# Designing a nanobody against a LUD domain-containing protein

The target is a LUD domain-containing protein from Alteromonadales, possibly one domain of the full protein. Residues are numbered sequentially along each chain.

Target sequence: MSSRDQILQALGQITLPDQPLPVIDVEPNTEDLPGQYEASLAKVGGTLVRVTSLDEIQTYLNDRMEEGGQVMSLVEGLTGNRELNEQAHDLRDVDHTLVSAEFAVAENGAVFIKDTVTGHRVAPYITEHLAAVVKADAIYPTMHQAAPAIDLAPGSHGAFIAGPSKTADIEQALVIGAHGASSMTVFLLS

Starting nanobody: QVQLQESGGGLVQAGGSLRLSCAVSGSLSGAWTMDWYRQAPGKQRELVASLTSDGEQKYADSVKGRFTITRDNAKNTVYLQMNSLKPEDTAVYYCHAMEIIEYFSGFFFIYWGQGTQVTVSS

Computed backbone of the complex, before any changes:
Amino acid sequence: MSSRDQILQALGQITLPDQPLPVIDVEPNTEDLPGQYEASLAKVGGTLVRVTSLDEIQTYLNDRMEEGGQVMSLVEGLTGNRELNEQAHDLRDVDHTLVSAEFAVAENGAVFIKDTVTGHRVAPYITEHLAAVVKADAIYPTMHQAAPAIDLAPGSHGAFIAGPSKTADIEQALVIGAHGASSMTVFLLS
Amino acid sequence: QVQLQESGGGLVQAGGSLRLSCAVSGSLSGAWTMDWYRQAPGKQRELVASLTSDGEQKYADSVKGRFTITRDNAKNTVYLQMNSLKPEDTAVYYCHAMEIIEYFSGFFFIYWGQGTQVTVSS
């Protein structure tokens, strides 16, 4: 199966149902949604870190900066050493980006991120390491249950991101529009 | 940056026809879907029609045989032709798109248009 065929199948799987009455015969399992999410995230190559405060996340960012990393935080209350620029090319040397996610999806390891939070379609997601913060009570079992939680203003957009990219060529991603981080960490904030 | 712009909504009598347009500014890369959703007052938003970049079409049962989704590649515009309209079709109609920018699992962008009102009077 070609990469194009795989992509078209994934797009069809994301298309929301046409009725609220279920055609889907699978009951969602709501026991231990954080554990289910962690398992799914691991399958796609991401890492879950459970935290109870922003201070724990700040420690992670501080460690990356002490290691000489260029860290961009787009989360209120968390501080990096790089600021968001208007041009995506100006962000090529950013090593780590931290964003807020609106929710996570247990079945596939995805997080949902509004682009209105970042101000750029692609720039925050093209750094080598992506981290997202999501509240522990904002995990949906399936994409079907997550669909009503997609809160995009008319004329806006957002992104589902399920784990890291399999491509490491950031320059190719910027030129051809195919991109993603080479690592992904999700902070589950309780 | 990709933006979606709907047009063609309005008031029409039952049995009439209307064509909605969704113009895409910017470029959708690679693989994508373009869809029409609608939301009637007090109801959940529902999928009406879907078109994939490879030409596959899907319709809600309530509109099959009456609605047709098409695309004009030259104009980068998706249309919803609505025939035999019923009062039950009264809703705000939204253009929606999804795209994969990366050739790996789970990295999708979602776009919504502003919405256009369709009112079908009896």

Every structure and every verdict on binding below was computed, from modelled complexes and the scores of their interfaces, and nothing was measured.

## 1. E56D/S105P/F108L

E56 in CDR2 made no steady contact, and S105 in CDR3 only grazed the target's V44 and A162. F108, also in CDR3, packed on L11, I14 and F160 and shared a backbone H-bond with F160. Bottom line on E56D/S105P/F108L: much improved predicted binding, so all three mutations entered the working design. The pose shifted. D56 formed a salt bridge with the target's R4, P105 touched nothing steadily, and L108 kept F160 and its backbone H-bond. The new charge pairing may have helped, but the variant cannot separate the three mutations.

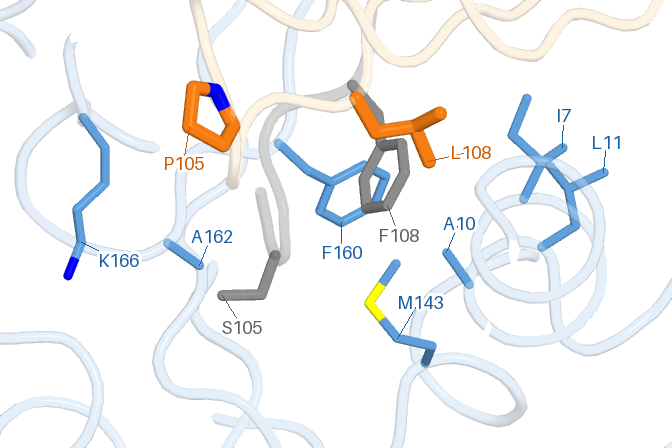
F108L and S105P, with the old side chains in gray, the new ones in orange and target residues including L11, F160 and A162 in blue. Throughout, dashed lines are the polar contacts of just the one model drawn; only those that persist from model to model count as bonds in the text.

## 2. T33G/Y103F

In the working design, T33 in CDR1 lightly touched the target's I7, while Y103 in CDR3 packed on Q172 and I176. Introduced into the binder, T33G/Y103F gave a predicted affinity that was severely compromised, and the working design stayed as it was. F103 held both of its contacts, but G33 made none. The pose shifted, and D56 lost its salt bridge with R4. Glycine's extra backbone flexibility may have loosened CDR1, though the contacts do not fully explain so large a drop.

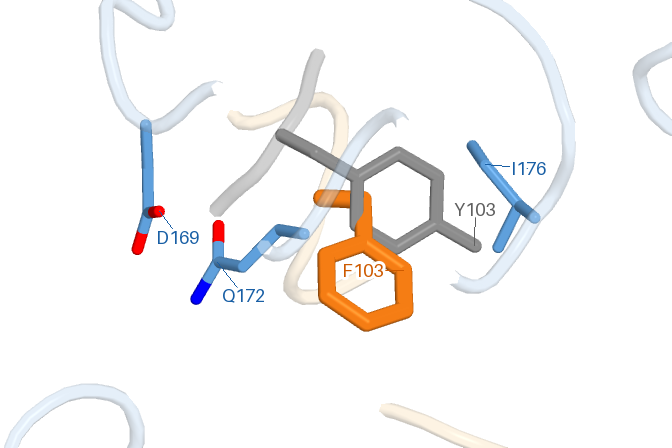
Y103F beside target residues D169, Q172 and I176.

## 3. T33W/T52E/I110W

T33 and T52, in CDR1 and CDR2, brushed I7 and R4 respectively. I110, late in CDR3, packed on L152 and F160 and made a backbone H-bond with G158. Swapped into the working design, the T33W/T52E/I110W change was predicted to impair binding badly, and it was dropped. The model could not place this variant reliably, so it offers no new contacts to interpret. Tryptophan is much larger than isoleucine, and probably had too little room at 110.

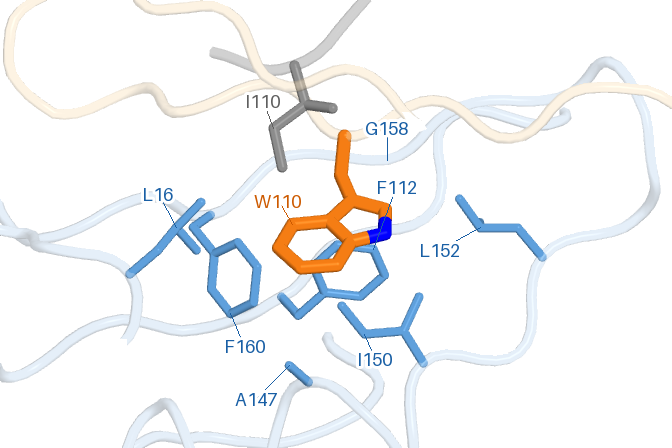
I110W near target residues I150, L152, G158 and F160.

## 4. D54A/G106T/L108F

D54 in CDR2 had no steady contact. In CDR3, G106 made a backbone H-bond with A162, and L108 paired with F160 through both packing and a backbone H-bond. Variant D54A/G106T/L108F on the binder: predicted affinity fell far below that of the working design, which was retained. Again the complex had no trustworthy placement. Added bulk in CDR3 is a plausible cause, since both changes there enlarged the side chain, but neither was tested alone.

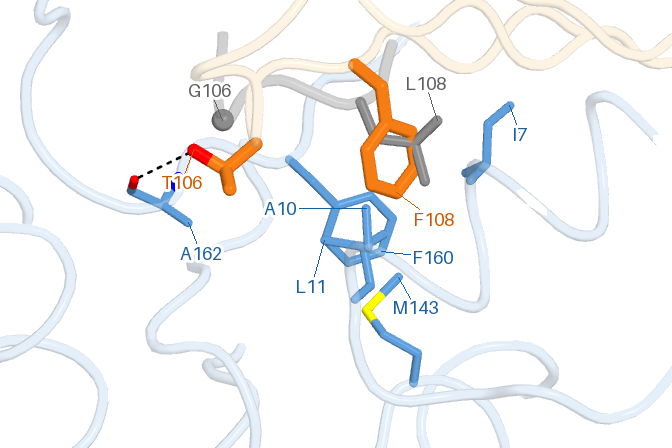
L108F and G106T near target residues L11, M143, F160 and A162.

## 5. Y59W/G106P/F107G/F109K

Y59 in CDR2 made no steady contact, and G106 held its backbone H-bond with A162. Two CDR3 aromatics did more: F107 packed on Y125 and I161, and F109 on V122 and A159. Bottom line on Y59W/G106P/F107G/F109K: much poorer predicted binding, and none of it was kept. The modelled pose was too uncertain to read contacts from. The loss of two aromatic side chains from a largely nonpolar patch probably contributed.

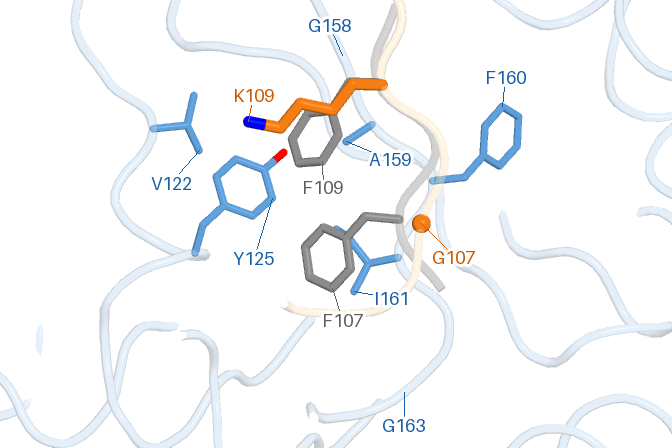
F109K and F107G near target residues V122, Y125, A159 and I161.

## 6. Y103I/G106N

Y103 packed on Q172 and I176, and G106 offered only its backbone H-bond with A162. Introduced into the binder, Y103I/G106N gave a predicted affinity that was improved, and both mutations were carried forward. I103 kept the same two contacts. N106 preserved the backbone H-bond, packed on A162, and added a side-chain H-bond to the backbone of G163. That extra polar contact likely helped. The gain came even though D56 no longer formed its salt bridge with R4.

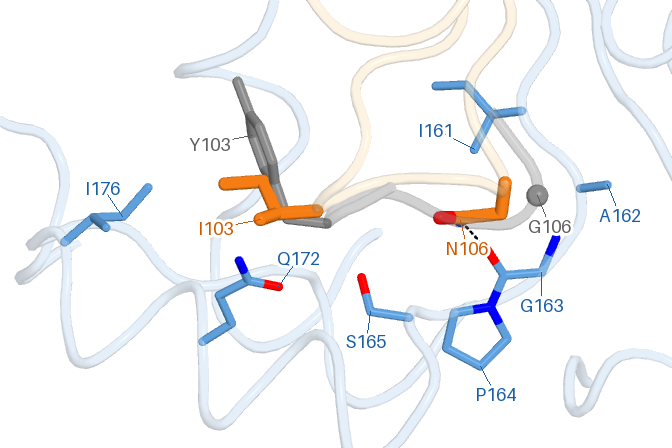
Y103I and G106N near target residues A162, G163, Q172 and I176.

## 7. G30R/T52V/I110V

G30 in CDR1 made no steady contact, T52 packed on R4, and I110 packed on L152 and F160 beside its backbone H-bond with G158. Swapped into the working design, the G30R/T52V/I110V change was predicted to impair binding, so it was set aside. R30 and V52 made no steady contacts. V110 kept F160 and the backbone H-bond but exchanged L152 for F112. Valine is smaller than isoleucine and may have filled this nonpolar site less well.

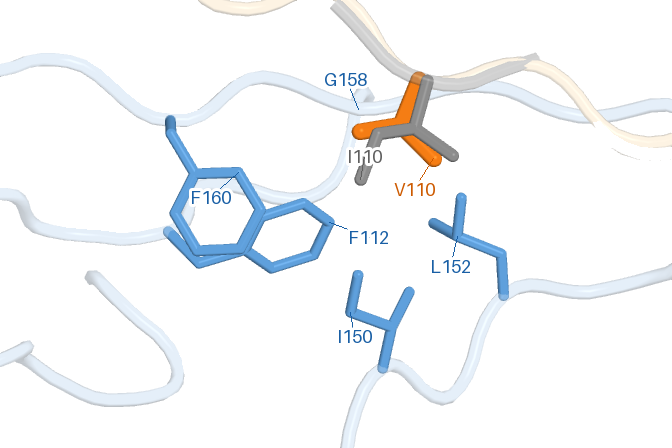
I110V near target residues F112, L152, G158 and F160.

## 8. T33I/I110V

T33 packed on I7, and I110 held L152, F160 and its backbone H-bond with G158. Variant T33I/I110V on the binder: predicted affinity decreased relative to the working design, which went forward unchanged. Both residues kept their contacts, V110 added F112, and the binder's Y111 gained an H-bond to R121. Only M98 lost a neighbour, I14. These contacts do not explain the decline, although valine's smaller size may again have mattered.

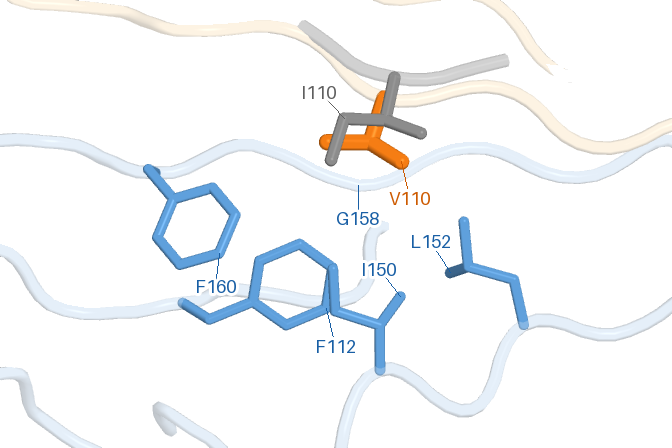
I110V near target residues F112, I150, L152 and F160.

## 9. L28F/I101N/F104L/F107I

L28 in CDR1 and I101 in CDR3 made no steady contacts. F104 packed on H179 and G180, and F107 on Y125 and I161. Bottom line on L28F/I101N/F104L/F107I: improved predicted binding, and all four mutations joined the working design. F28 and N101 still touched nothing steadily, L104 kept only H179, and I107 kept both its partners. M98 lost I14. The contact list shows no gain, so the benefit is unexplained; smaller aliphatic side chains may simply have fitted CDR3 better.

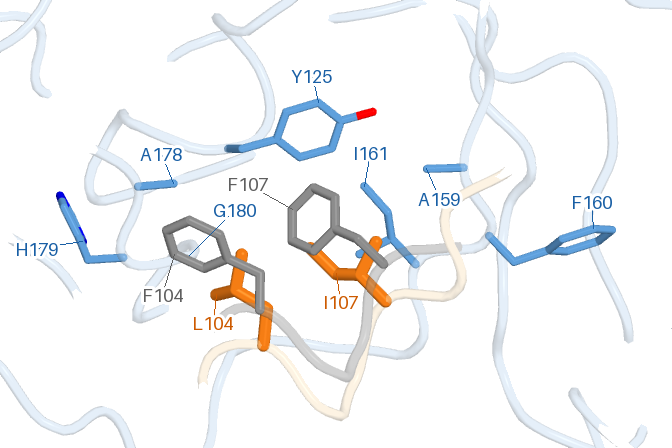
F104L and F107I near target residues Y125, I161, H179 and G180.

## 10. M98F/I100R/I110V

At the start of CDR3, M98 packed on L11 and T15, and I100 on I7. I110 held L152, F160 and G158 as before. Introduced into the binder, M98F/I100R/I110V gave a predicted affinity that was compromised, and it was not adopted. The pose shifted: F98 moved to D18, Q19, P20 and I150, while R100 packed on T15, L16 and P17 and made side-chain H-bonds to the backbone of L16 and P17. V110 kept its partners and added F112 and I150. The new polar contacts probably did not repay the lost packing on L11 and I7.

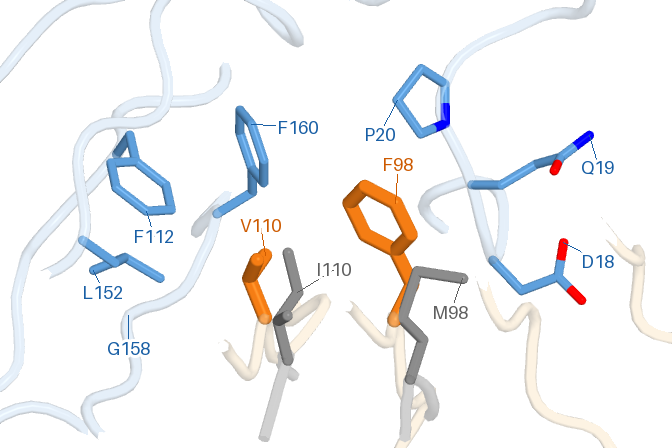
I110V and M98F near target residues D18, Q19, P20 and F160.

## 11. G30N/I107F

G30 grazed R4, and I107 packed on Y125 and I161. Swapped into the working design, the G30N/I107F change was predicted to impair binding severely, and it was rejected. N30 made no steady contact, whereas F107 kept both of its partners. Nearby, N106 gained S165, L108 gained L8, and I103 lost I176. Phenylalanine's larger ring may have crowded its neighbours, but the contacts alone do not account for so steep a fall.

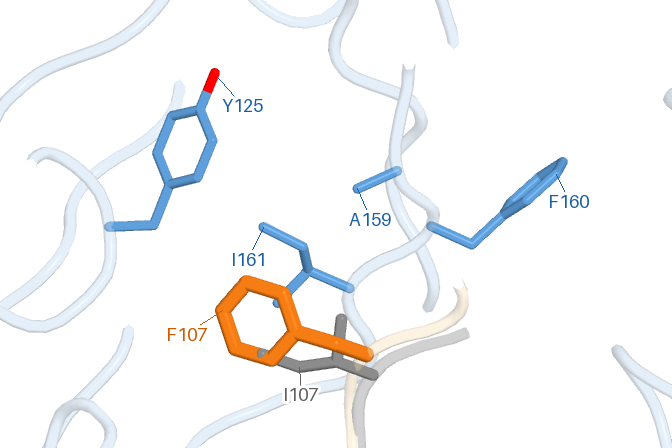
I107F near target residues Y125, A159, F160 and I161.

## 12. A31E/M98L/L104K/I110N

A31 in CDR1 packed on R4, M98 on L11 and T15, and L104 on H179. I110 sat against L152 and F160, with its backbone H-bond to G158. Variant A31E/M98L/L104K/I110N on the binder: predicted affinity dropped far below the working design, which remained in place. The model gave no dependable pose. Polar asparagine suits the nonpolar surroundings of 110 poorly, a likely contributor among four simultaneous mutations.

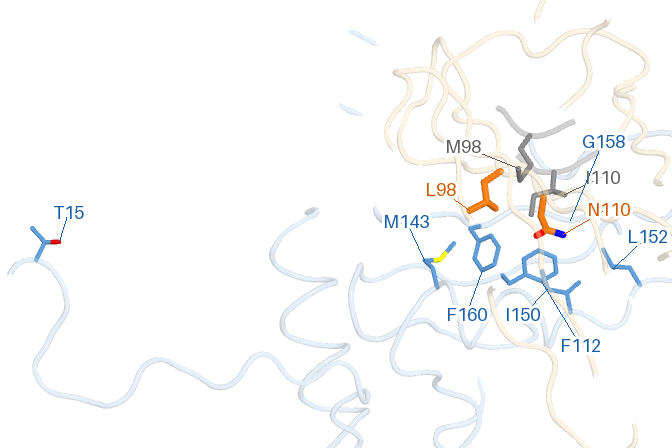
I110N and M98L near target residues T15, L152, G158 and F160.

## 13. S53Y/I100L/F109E/I110V

S53 in CDR2 made no steady contact, I100 packed on I7, F109 on Y125, and I110 on L152 and F160 with its backbone H-bond to G158. Bottom line on S53Y/I100L/F109E/I110V: poorer predicted binding, so the working design stood. In a shifted pose, Y53 still lacked a steady contact, L100 moved to A10, and E109 exchanged Y125 for an H-bond to H157. V110 kept its contacts and added F112 and I150. Replacing an aromatic side chain with a charged one at 109 probably cost useful packing.

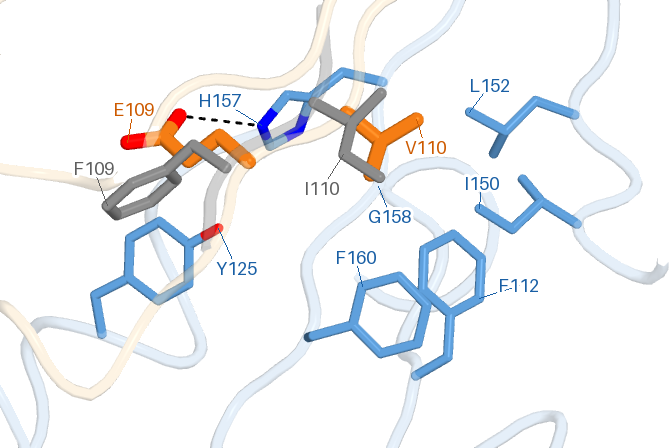
I110V and F109E near target residues Y125, L152, H157 and F160.

## 14. M98I/I100Q/I103S/L108E

These CDR3 residues were all nonpolar: M98 packed on L11 and T15, I100 on I7, I103 on Q172, A173 and I176, and L108 on L11 and F160, with a backbone H-bond to F160. Introduced into the binder, M98I/I100Q/I103S/L108E gave a predicted affinity that was severely compromised, and nothing was retained. The pose shifted. I98 met I7 and L8, Q100 lost steady contact, and S103 only skimmed I176 and A178–G180. E108 kept its backbone H-bond, packed on S3, and made a side-chain H-bond to the backbone of R4. Three polar replacements likely weakened the hydrophobic packing.

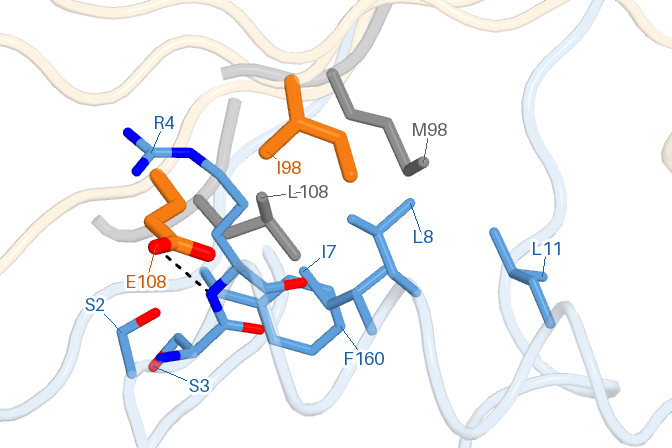
L108E and M98I near target residues S3, R4, I7 and L11.

## 15. N106T/I107F/L108R

N106 made a backbone H-bond with A162 and a side-chain H-bond to the backbone of G163. I107 packed on Y125 and I161, and L108 on L11 and F160, alongside its backbone H-bond with F160. Swapped into the working design, the N106T/I107F/L108R change was predicted to impair binding greatly, and it was discarded. No reliable placement emerged. Arginine's charge was probably a poor match for the nonpolar side chains around 108, though the other two mutations may also have contributed.

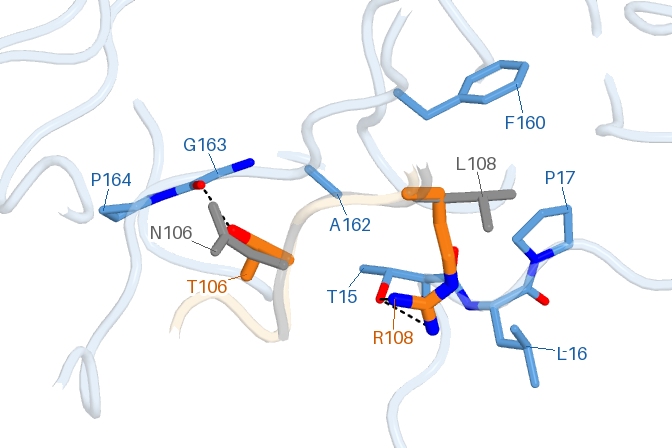
L108R and N106T near target residues L16, F160, A162 and G163.

## 16. F109Y/I110Q

F109 packed on Y125, and its neighbour I110 on L152 and F160, with a backbone H-bond to G158. Variant F109Y/I110Q on the binder: predicted affinity decreased sharply relative to the working design, which was left unaltered. The pose shifted, and Y109 packed on A159 instead of Y125. Q110 kept F160 and the backbone H-bond, lost L152, and gained F112 and I150. The framework residue W112 also lost its backbone H-bond with G155. A polar glutamine probably fitted this nonpolar site poorly.

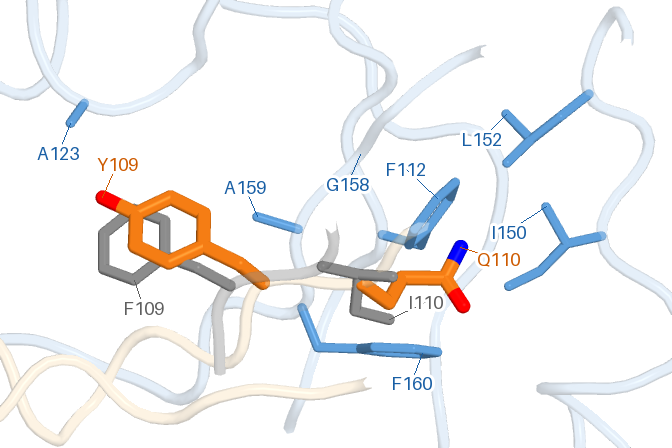
I110Q and F109Y near target residues I150, L152, A159 and F160.

## 17. P105Y/L108S/I110T

P105 made no steady contact. L108 packed on L11 and F160, and I110 on L152 and F160; each also held a backbone H-bond, with F160 and G158 respectively. Bottom line on P105Y/L108S/I110T: far poorer predicted binding, and the working design was kept. Y105 found no steady partner. S108 retained only its backbone H-bond, while T110 kept its own but lost L152, packing on F112, G158 and F160. The smaller, more polar side chains at 108 and 110 likely gave up hydrophobic contact.

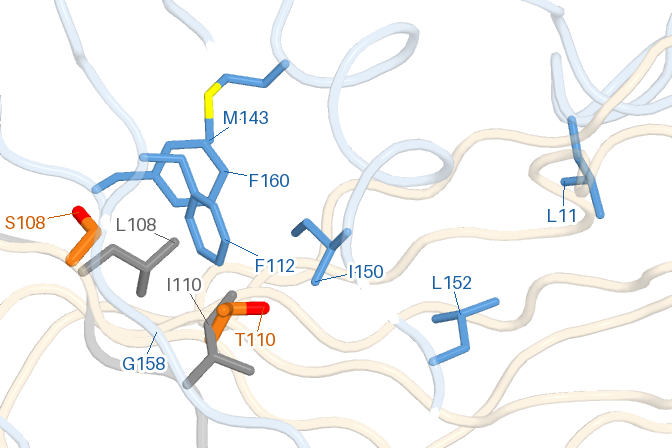
I110T and L108S near target residues L11, L152, G158 and F160.

## 18. I100V/L104N/N106L/F109I

I100 packed on I7, L104 on H179, and F109 on Y125. N106 held its backbone H-bond with A162 and its side-chain H-bond to the backbone of G163. Introduced into the binder, I100V/L104N/N106L/F109I gave a predicted affinity that was compromised, so it was not taken up. V100 kept I7. N104 left H179 to pack on and H-bond with S165. L106 kept the backbone H-bond and packed on V44 and A162, but lost G163, and I109 barely reached H157, G158 and A159. Losing the side-chain H-bond at 106 may have hurt.

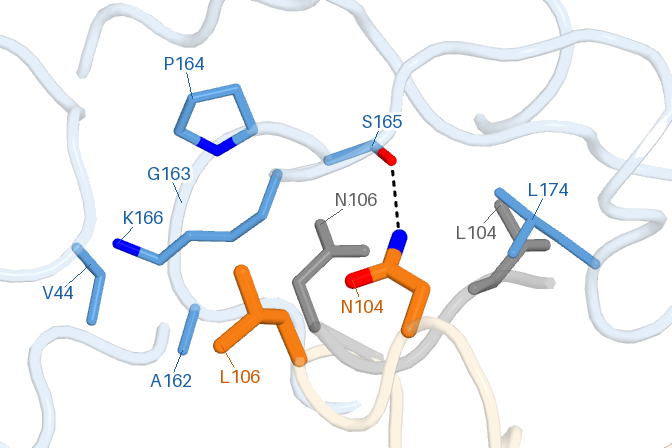
N106L and L104N near target residues V44, G163, S165 and K166.

## The final design

The best design was the one reached with L28F/I101N/F104L/F107I, which also carried E56D/S105P/F108L and Y103I/G106N. Its predicted binding was far better than that of the starting nanobody.

Final nanobody: QVQLQESGGGLVQAGGSLRLSCAVSGSFSGAWTMDWYRQAPGKQRELVASLTSDGDQKYADSVKGRFTITRDNAKNTVYLQMNSLKPEDTAVYYCHAMEINEILPNILFIYWGQGTQVTVSS

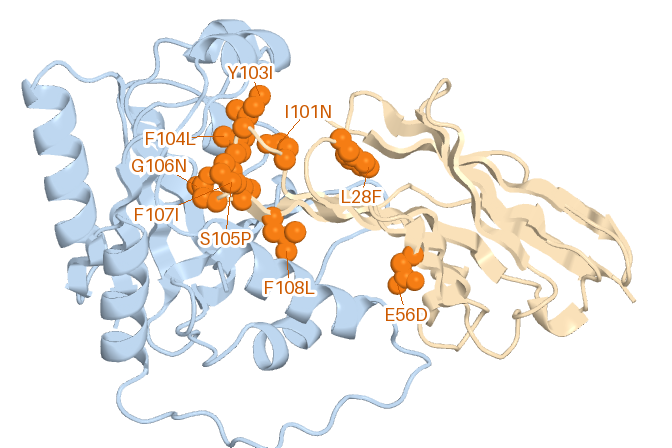
The whole final complex, with the target in pale blue, the binder in pale orange and the side chains that differ from the start as orange spheres.

## What this target wants from a binder

The predictions favor a largely hydrophobic CDR3. I110 is the most consistent lesson: valine, tryptophan, asparagine, glutamine and threonine all appeared only in losing variants. Isoleucine there packs on L152 and F160, although no replacement was tested alone. At 108, leucine is favored against L11 and F160, while serine, glutamate and arginine are best avoided.

At 107, isoleucine is the favored partner for Y125 and I161, and at 103 it suits Q172, A173 and I176. M98 and I100 are best left alone, as is F109 near Y125. Position 106 is different: asparagine is favored for its side-chain H-bond to the backbone of G163, and threonine, proline and leucine fared poorly. Leucine at 104 is favored over lysine or asparagine.

An acid facing R4 may help, but the salt bridge from D56 was not essential. The backbone H-bonds to G158, F160 and A162 are worth preserving, yet they were not sufficient, since several losing variants kept them. Most of these mutations were tested in combination, so each preference remains provisional.